Side-chain recognition between a minibinder and a mycobacterial PE domain-containing protein

A helical surface that mixes hydrocarbon with charge poses two chemical problems at once. A binder has to cover the exposed nonpolar side chains, and it has to compensate any neighbouring polar groups that it deprives of water. The target here, a PE domain-containing protein from Mycobacteriaceae, presents such a surface to a helical minibinder of 93 residues.

The target sequence, which may be one domain of the protein: MHTDTALEQAVAEFTELDAIERIAETRSHLLSHISTAVKALQDASGALAQLRSNSVYDVEFVEGRDGRDVATFLDESIRHTRAAYAVVHTVIDQETP

The starting binder: SEKEEERRRLEAMKRDFERRQARNRKIYGREERLFNEELAYYEELLKRGGNKEEIEEKMRKVEKSKRADAENGRKYKAKYVRVLRLIEEELRR

This is the structural model for those sequences.
């Protein structure tokens, strides 16, 4: 082998790091998906607010109990989804074994 | 030829590490953007008069995780730079 000792040592450092990088990549994809879900829920909340200010649809739905229930469910969904996001972030500083 | 075969091996190794380096750069960049977006969300909540102590505690945890992630990213980046430099040096011999 014509590879010197310094190159062999540098390459060897990546043997265990490959698994760590794949975990980091999967976690990054998870965070990206959760972030997309939060944005979609926020957009839905914005659309609901527009419906409530514009009576194009059934007034009972927009102004009644059902409209308030939808707003409540969207708010709760956003809070829960952000909590999941925060949990994934708080495990980022754990070292591999 | 052994020399020709060794050069092909080193060139394949270089391409593999270049692909890994590009992937690592994308991972780091995506995570930094996501951390900044979460911090911006909490900053918006502070402007709207949310519970200051609770929000600042959550921001502190996000910033701690962001710093740990950035440090890991820099560590891996340095390892890619070194191994690619060593491969190039070997190819020039």
């Amino acid at each position: 082998m014509h590879t010197d000792t310094a190159l062999e040592q540098a390459v060897a450092e990546f043997t265990e790091l490959d698994a760590i990088e794949r975990i980091a990549e999967t976690r990054s994809h998870l965070l990206s998906h959760i972030s997309t879900a939060v944005k979609a829920l926020q957009d839905a909340s914005g659309a609901l607010a527009q419906l409530r200010s514009n009576s194009v649809y059934d007034v009972e739905f927009v102004e009644g109990r059902d409209g308030r229930d939808v707003a409540t469910f969207l708010d709760e969904s956003i809070r829960h989804t952000r909590a999941a996001y925060a949990v994934v972030h708080t495990v980022i500083d754990q070292e591999t074994p | 030829s052994e020399k020709e075969e060794e050069r092909r091996r080193l060139e394949a190794m270089k391409r593999d590490f270049e692909r890994r380096q590009a992937r690592n750069r994308k991972i780091y960049g995506r995570e930094e953007r996501l951390f900044n977006e979460e911090l911006a969300y909490y900053e918006e909540l502070l402007k709207r008069g949310g519970n200051k102590e609770e929000i600042e505690e959550k921001m502190r945890k996000v910033e701690k995780s962001k710093r740990a992630d950035a440090e890991n990213g820099r560590k891996y980046k340095a390892k890619y730079v070194r191994v690619l430099r060593l491969i190039e040096e070997e190819l020039r011999r």

All structures and binding outcomes here are in silico predictions, not measurements. Each design places substitutions in the binder and is compared with the parent sequence, meaning the best binder up to that point.

Design 1. For the p.Lys64Phe variant, the predicted affinity holds steady. Lys64, on the binder's second helix, has no stable partner, and the phenylalanine only grazes target Asp93 and Thr96. These polar neighbours probably offer an aromatic ring little surface to bury. The starting binder remains the parent sequence.

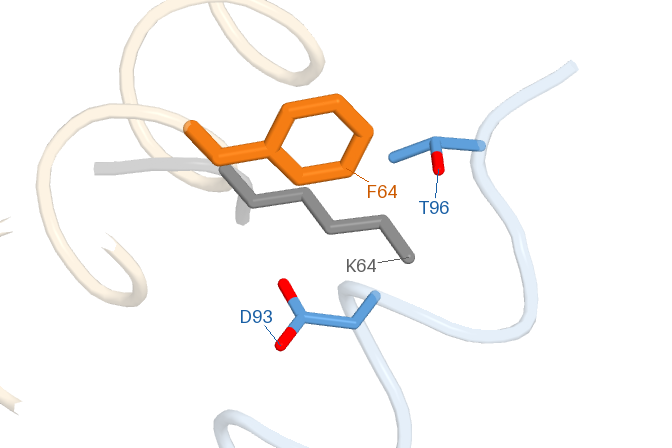
The p.Lys64Phe substitution beside target Asp93 and Thr96, with the old side chain gray, the new one orange and target residues blue. These views use one predicted model apiece and draw its polar contacts as dashes; some don't hold up in repeat predictions, and the text doesn't count them.

Design 2. It seems that p.Tyr41Ser, when placed in the parent sequence, is inconsequential for predicted binding. On the binder's first helix, Tyr41 rests against target Arg82, whereas serine hydrogen-bonds to that residue. One modest interaction apparently replaces another, and the substitution is not kept.

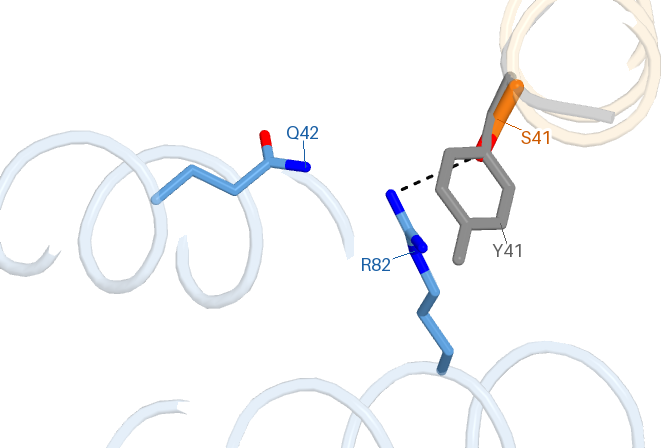
The p.Tyr41Ser substitution with target Gln42 and Arg82.

Design 3. For the binder carrying p.Val83Arg, modelled association is strongly disfavored relative to the parent sequence. Val83, on the second helix, sits against target Ala10 and Phe14. The variant cannot be placed reliably on the target, so its contacts are unknown, but a long, charged side chain is probably ill suited to this nonpolar patch. Valine stays.

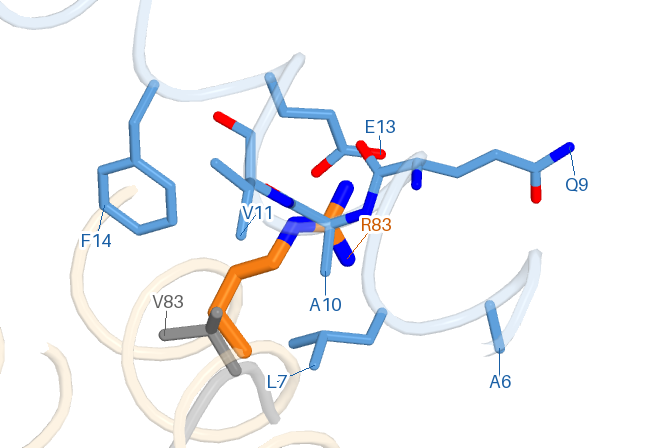
The p.Val83Arg variant laid onto the earlier design's pose, near target Leu7, Ala10, Glu13 and Phe14.

Design 4. For p.Asp69Ala, the computed call is no difference. Binder Asp69 forms a salt bridge from the second helix to target Arg27, and alanine makes no lasting contact. The ion pair may do little more than repay the cost of desolvating its charges. The parent sequence stands.

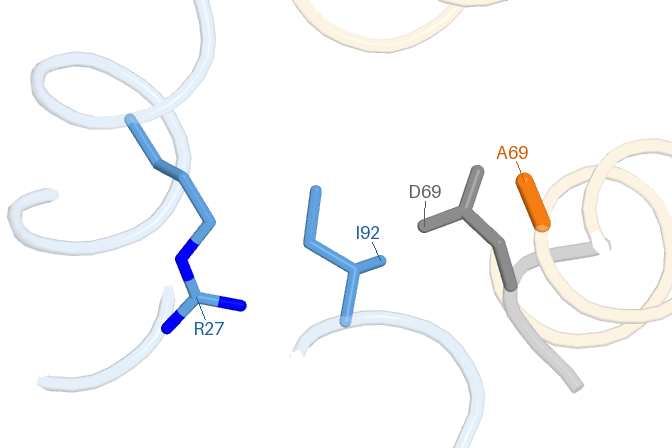
The p.Asp69Ala substitution with target Arg27 and Ile92.

Design 5. For the p.Tyr76Ser variant, the predicted affinity improves. Both side chains lie against target Leu17 from the second helix. Elsewhere, binder Asn24 gains packing against target Glu21, while binder Arg23 loses its packing against target Glu25. The helices may settle a little differently, but the contacts give no clear reason for the gain. This design becomes the parent sequence.

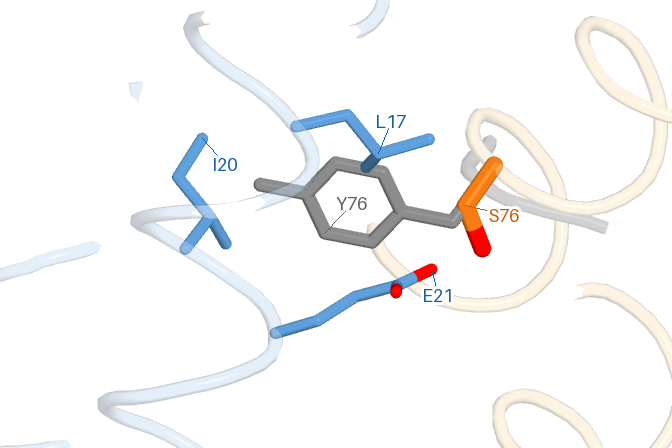
The p.Tyr76Ser substitution with target Leu17, Ile20 and Glu21.

Design 6. Placed in the new parent sequence, p.Asn24Ser seems inconsequential for modelled binding. Serine keeps the hydrogen bond from this first-helix position to target Glu21 but gives up the packing that asparagine provides. Binder Tyr28 also replaces binder Tyr80 as a partner of that glutamate, suggesting an even exchange of donors around the carboxylate. The design is not carried forward.

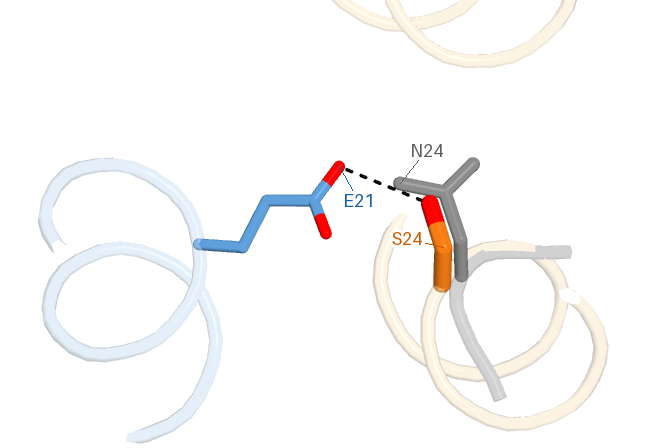
The p.Asn24Ser substitution with target Glu21.

Design 7. For the binder carrying p.Asn24Ser/p.Glu31Tyr/p.Asn72Met, predicted association is strongly favored over the parent sequence. Glu31, on the first helix, pairs with target Arg27 and touches Ser28. Tyrosine there lies across target Ala24, Arg27, Ser28 and Leu31, hydrogen-bonding to Arg27 and to the backbone of Ala24 and Ser28. Binder Ser24 preserves the hydrogen bond to target Glu21, which binder Ile27 and Tyr28 now also engage, while position 72 on the second helix remains marginal. A ring that buries surface while retaining polar bonds is a plausible source of the gain, although no design isolates it. All three substitutions enter the parent sequence.

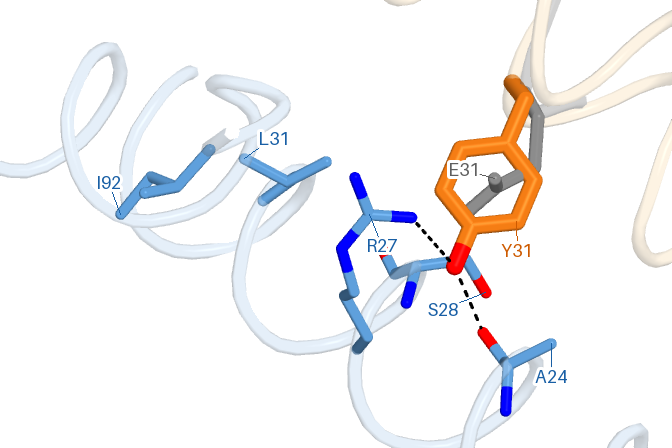
The p.Glu31Tyr substitution with target Ala24, Arg27, Ser28, Leu31 and Ile92.

Design 8. For p.Val62Ser, the prediction is weaker binding. Either residue only brushes target His89 from the second helix. However, binder Phe35 loses its packing against target Leu31 and His89, and binder Tyr31 loses a hydrogen bond to the target backbone, even as binder Glu38 gains one to target His89. Valine may act as a nonpolar support for the residues that make contact, and it is retained.

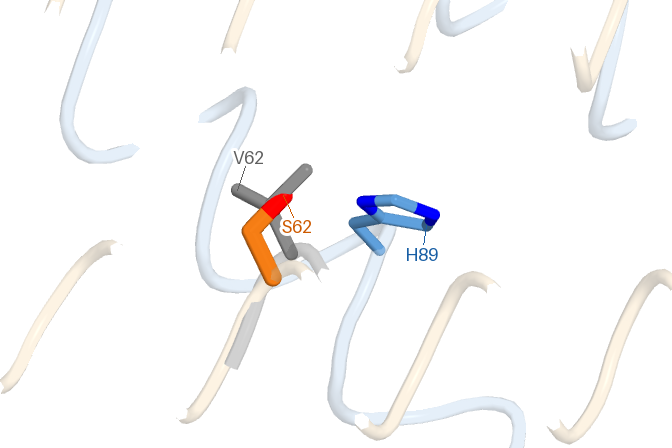
The p.Val62Ser substitution with target His89.

Design 9. For the p.Glu38Met variant, the computed affinity declines. Glu38, on the first helix, forms a salt bridge with target Arg82 and rests against Tyr85. Methionine spreads over target Tyr85, Ala86 and His89 but cannot pair with arginine, and binder Ser65 loses its hold on that histidine. The added nonpolar contact apparently fails to repay the polar bonds lost, so glutamate stays.

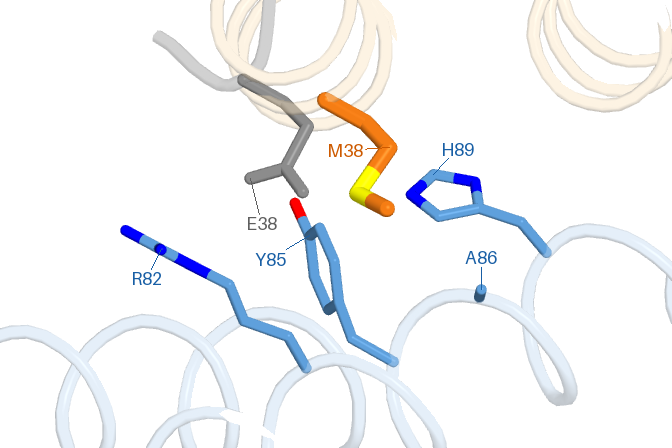
The p.Glu38Met substitution with target Arg82, Tyr85, Ala86 and His89.

Design 10. It seems that p.Arg30Lys/p.Ser65Ile/p.Arg93Met is unfavorable to predicted binding. Lysine at binder position 30 moves a hydrogen bond from target Ser28 to His29. On the second helix, Ile65 touches target His89 and Asp93 but lacks serine's hydrogen bonds to the histidine's side chain and backbone. At the binder's terminus, Met93 gives up a hydrogen bond to target Thr3. The loss of polar bonds may explain the decline, though the substitutions cannot be separated. None is kept.

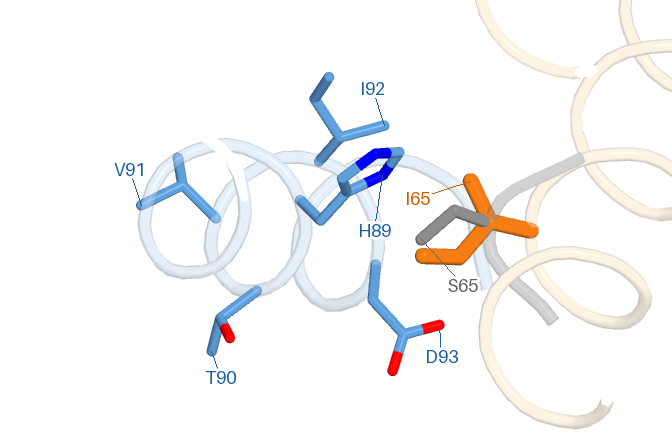
The p.Ser65Ile substitution with target residues His89 through Asp93.

Design 11. With p.Arg23Asn/p.Ile27Lys/p.Tyr28Arg, modelled association is strongly disfavored. In the parent sequence, these first-helix residues address an acidic stretch: Arg23 pairs with target Glu25, Ile27 covers target Glu21, Ala24 and Glu25, and Tyr28 hydrogen-bonds to target Glu21. No dependable bound arrangement emerges for the variant, which is set aside. Added positive charge is apparently no replacement for a close fit, even opposite glutamates.

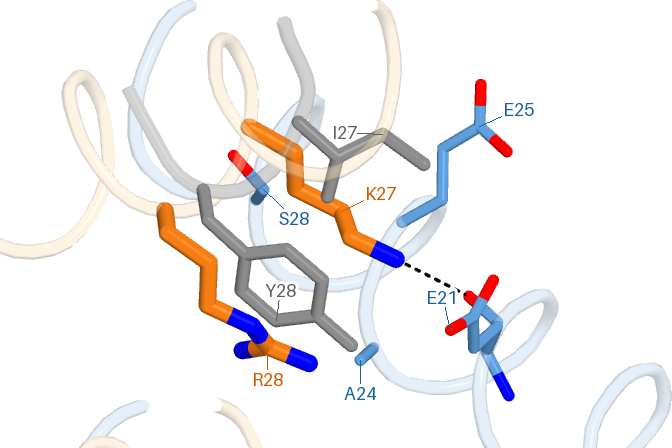
The p.Ile27Lys/p.Tyr28Arg substitutions with target Glu21, Ala24, Glu25 and Ser28.

Design 12. For p.Arg20Glu/p.Arg23Lys/p.Glu37Gln, the computed call is no difference. The three original first-helix residues form salt bridges with target Asp18, Glu25 and Lys39, respectively. All three bridges disappear, leaving only a glancing contact between binder Gln37 and target Ser35. Water probably competes well for these charges, making the pairs worth little. The parent sequence is unchanged.

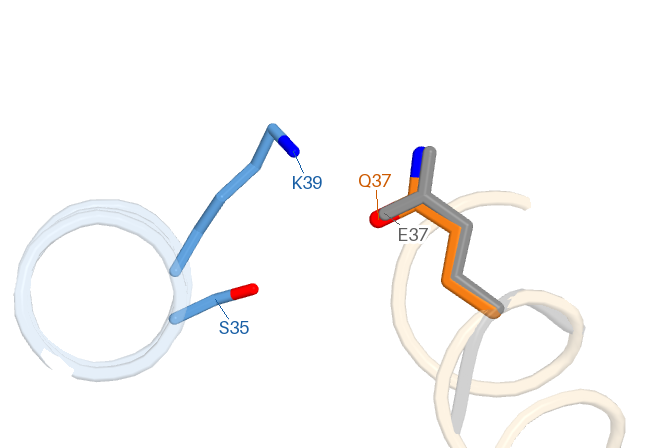
The p.Glu37Gln substitution with target Ser35 and Lys39.

Design 13. For the p.Ser24Asp/p.Ser65Phe/p.Arg82Phe variant, the predicted affinity declines sharply. Binder Asp24 puts a negative charge beside target Glu21, where serine supplies a hydrogen bond. Binder Phe65 trades hydrogen bonds with target His89 for packing against His89 and Asp93, and binder Phe82 turns a slight contact into packing against target Ala10. Repulsion and lost hydrogen bonds plausibly act together, and the design is dropped.

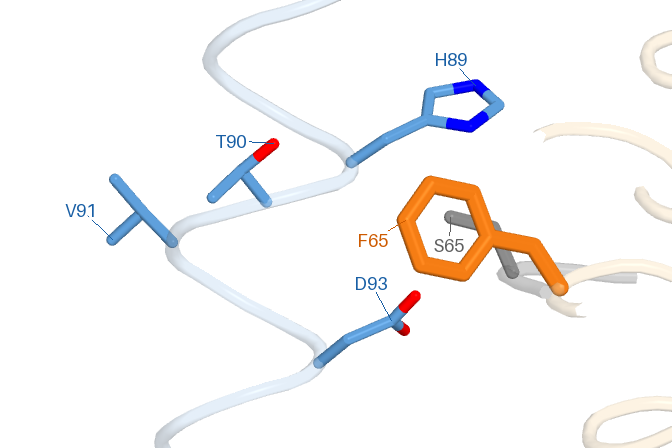
The p.Ser65Phe substitution with target His89, Thr90, Val91 and Asp93.

Design 14. In the parent sequence, p.Arg20Lys/p.Asp69Trp/p.Lys79Gln appears unfavorable to computed binding. Binder positions 20 and 69 lose their salt bridges to target Asp18 and Arg27, while Gln79 keeps lysine's packing against target Phe14 and Leu17. The tryptophan settles against target Ala24 and Ile92, and binder Tyr31 loses packing against target Arg27 and Leu31. Since each bridge is dispensable in an earlier design, crowding of the tyrosine is a possible cause. The substitutions are not kept.

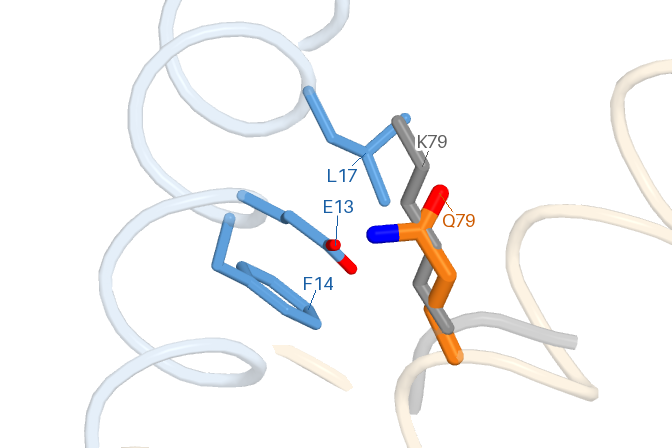
The p.Lys79Gln substitution with target Glu13, Phe14 and Leu17.

Design 15. For the binder carrying p.Leu86Tyr, predicted association is on par with the parent sequence. Leu86, late in the second helix, covers target Ala6 and Leu7, whereas tyrosine covers Leu7 and Ala10. Either side chain seems to supply adequate nonpolar surface, and leucine stays.

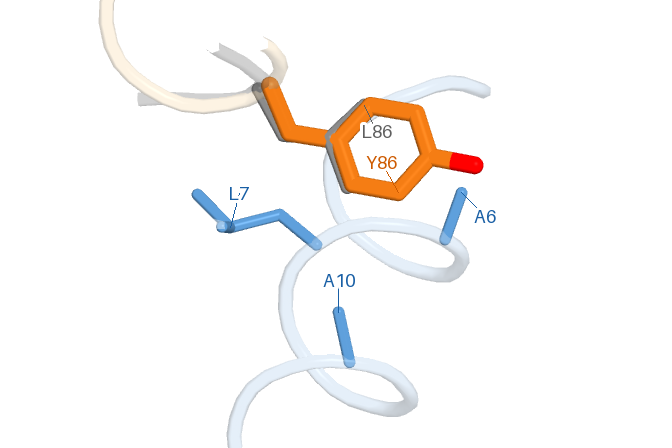
The p.Leu86Tyr substitution with target Ala6, Leu7 and Ala10.

Design 16. For p.Ser76Tyr, the prediction is no difference. Serine touches target Leu17 and hydrogen-bonds to Glu21, while the restored tyrosine lies against both and bonds to the Leu17 backbone. Binder Lys79 gains a salt bridge to target Glu13 as binder Tyr28 loses its bond to target Glu21. Serine's advantage in design 5 thus seems to depend on the surrounding sequence. The parent sequence keeps Ser76.

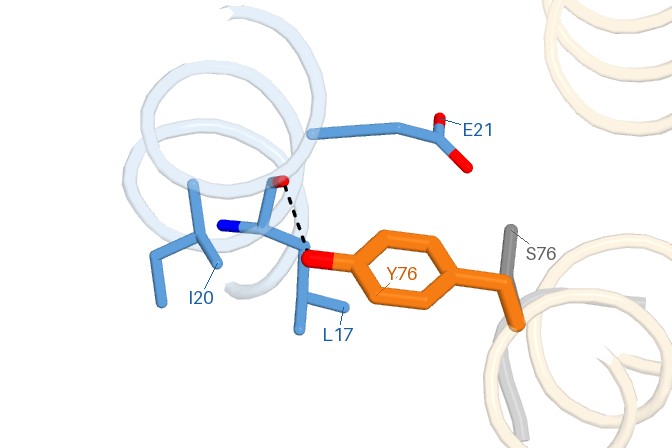
The p.Ser76Tyr substitution with target Leu17, Ile20 and Glu21.

Design 17. For the p.Arg93His variant, the modelled affinity holds steady. The binder's terminal arginine touches and hydrogen-bonds to target Thr3, whereas histidine finds no regular partner. A contact between two chain ends, both probably mobile, may contribute little. Arginine is retained.

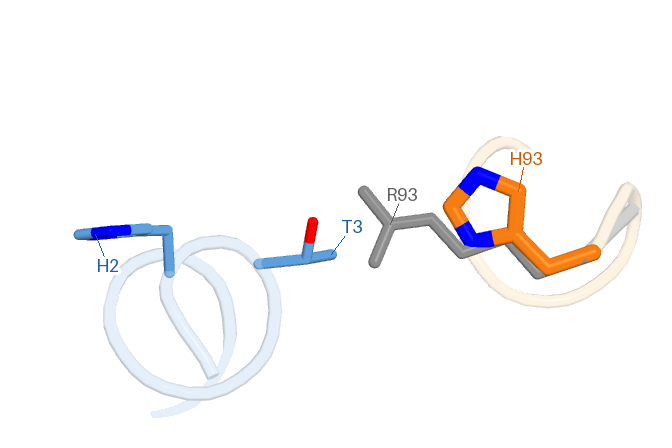
The p.Arg93His substitution with target His2 and Thr3.

Design 18. It seems that p.Ser24Tyr/p.Tyr41Gln/p.Lys79Val is highly unfavorable to predicted binding. Binder Tyr24 scarcely reaches target Glu21, which loses its hydrogen bonds from binder positions 24 and 28 and its packing with binder Ile27. Gln41 gives up the packing against target Arg82, while Val79 still covers target Phe14 and Leu17 and adds Glu13. Bulk at position 24 may disturb the group around the glutamate, although it is not tested alone. The design is discarded.

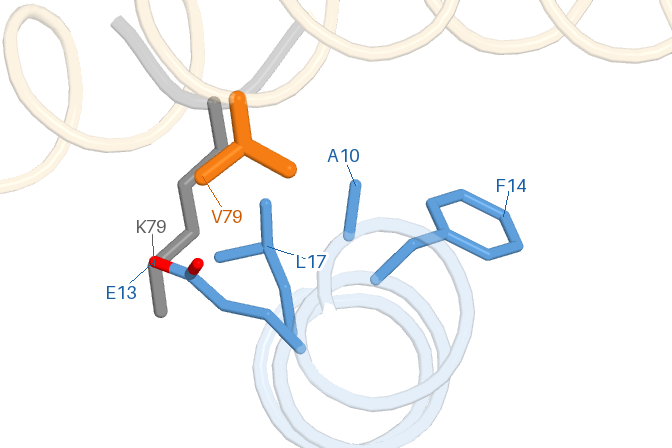
The p.Lys79Val substitution with target Ala10, Glu13, Phe14 and Leu17.

Design 19. With p.Arg30Tyr/p.Glu38Leu/p.Ser76His, computed association is strongly disfavored relative to the parent sequence. Binder Tyr30 rests against target Ser28 without arginine's hydrogen bond, and Leu38 leaves target Arg82 and Tyr85 for Ala86 and His89. Binder His76 keeps the bond to target Glu21 and packs more widely, but binder Tyr28 loses its own bond there. The result agrees with the cost of a nonpolar residue at position 38 in design 9, though the other substitutions may contribute. None is adopted.

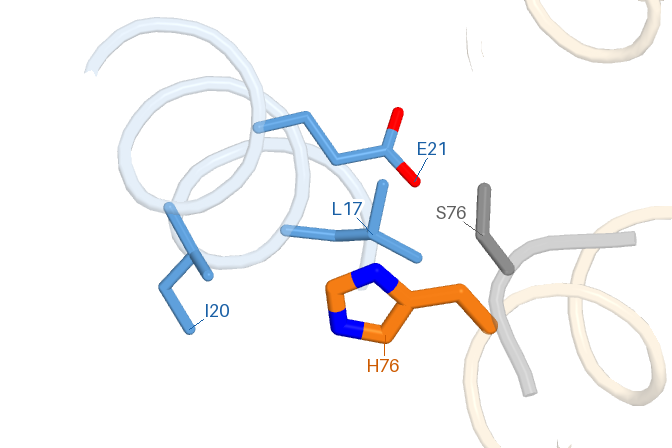
The p.Ser76His substitution with target Leu17, Ile20 and Glu21.

The best of the series is design 7, which carries p.Asn24Ser/p.Glu31Tyr/p.Asn72Met/p.Tyr76Ser relative to the start. Its interface is confidently modelled, and it is predicted to bind far better than the starting binder.

Its sequence: SEKEEERRRLEAMKRDFERRQARSRKIYGRYERLFNEELAYYEELLKRGGNKEEIEEKMRKVEKSKRADAEMGRKSKAKYVRVLRLIEEELRR

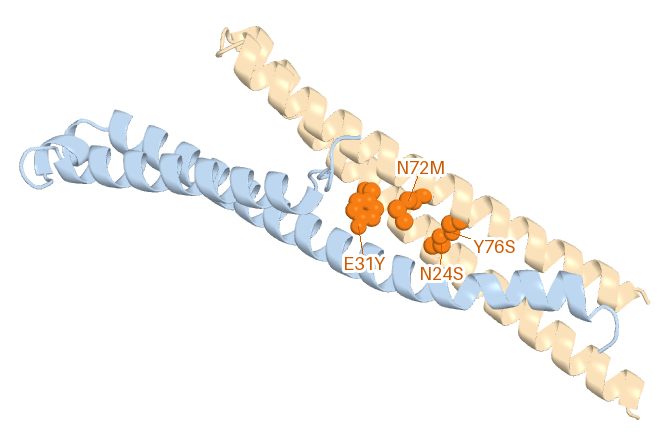
The whole final complex, with the target pale blue, the binder pale orange and side chains that differ from the start as orange spheres.

The predictions favor a binder that matches three regions of this target. Over the nonpolar strip of target Leu7, Ala10, Val11, Phe14 and Leu17, the binder lays Phe17, Tyr80, Val83, Leu86 and Ile87. A compact hydrophobe suits position 83, where arginine is strongly disfavored, while position 86 accepts leucine or tyrosine. Position 76 takes serine or tyrosine in the final setting.

Around target Glu21 through Leu31, the favored binder offers a small, neutral hydrogen-bond donor at 24, isoleucine at 27 and tyrosines at 28 and 31. This evidence comes largely from combined substitutions, which also argue against an acidic or bulky residue at 24 and a basic pair at 27 and 28.

Near target Arg82, Tyr85 and His89, the predictions favor binder Glu38, a supporting Val62 and, less certainly, Ser65, with nonpolar replacements at 38 and 65 best avoided. Contact between binder Phe35 and target Leu31 also seems worth preserving, since it disappears in many of the disfavored designs. The salt bridges from binder positions 20, 23, 37 and 69 appear dispensable, so close packing and the polar bonds within the packed regions deserve priority over additional charge pairs.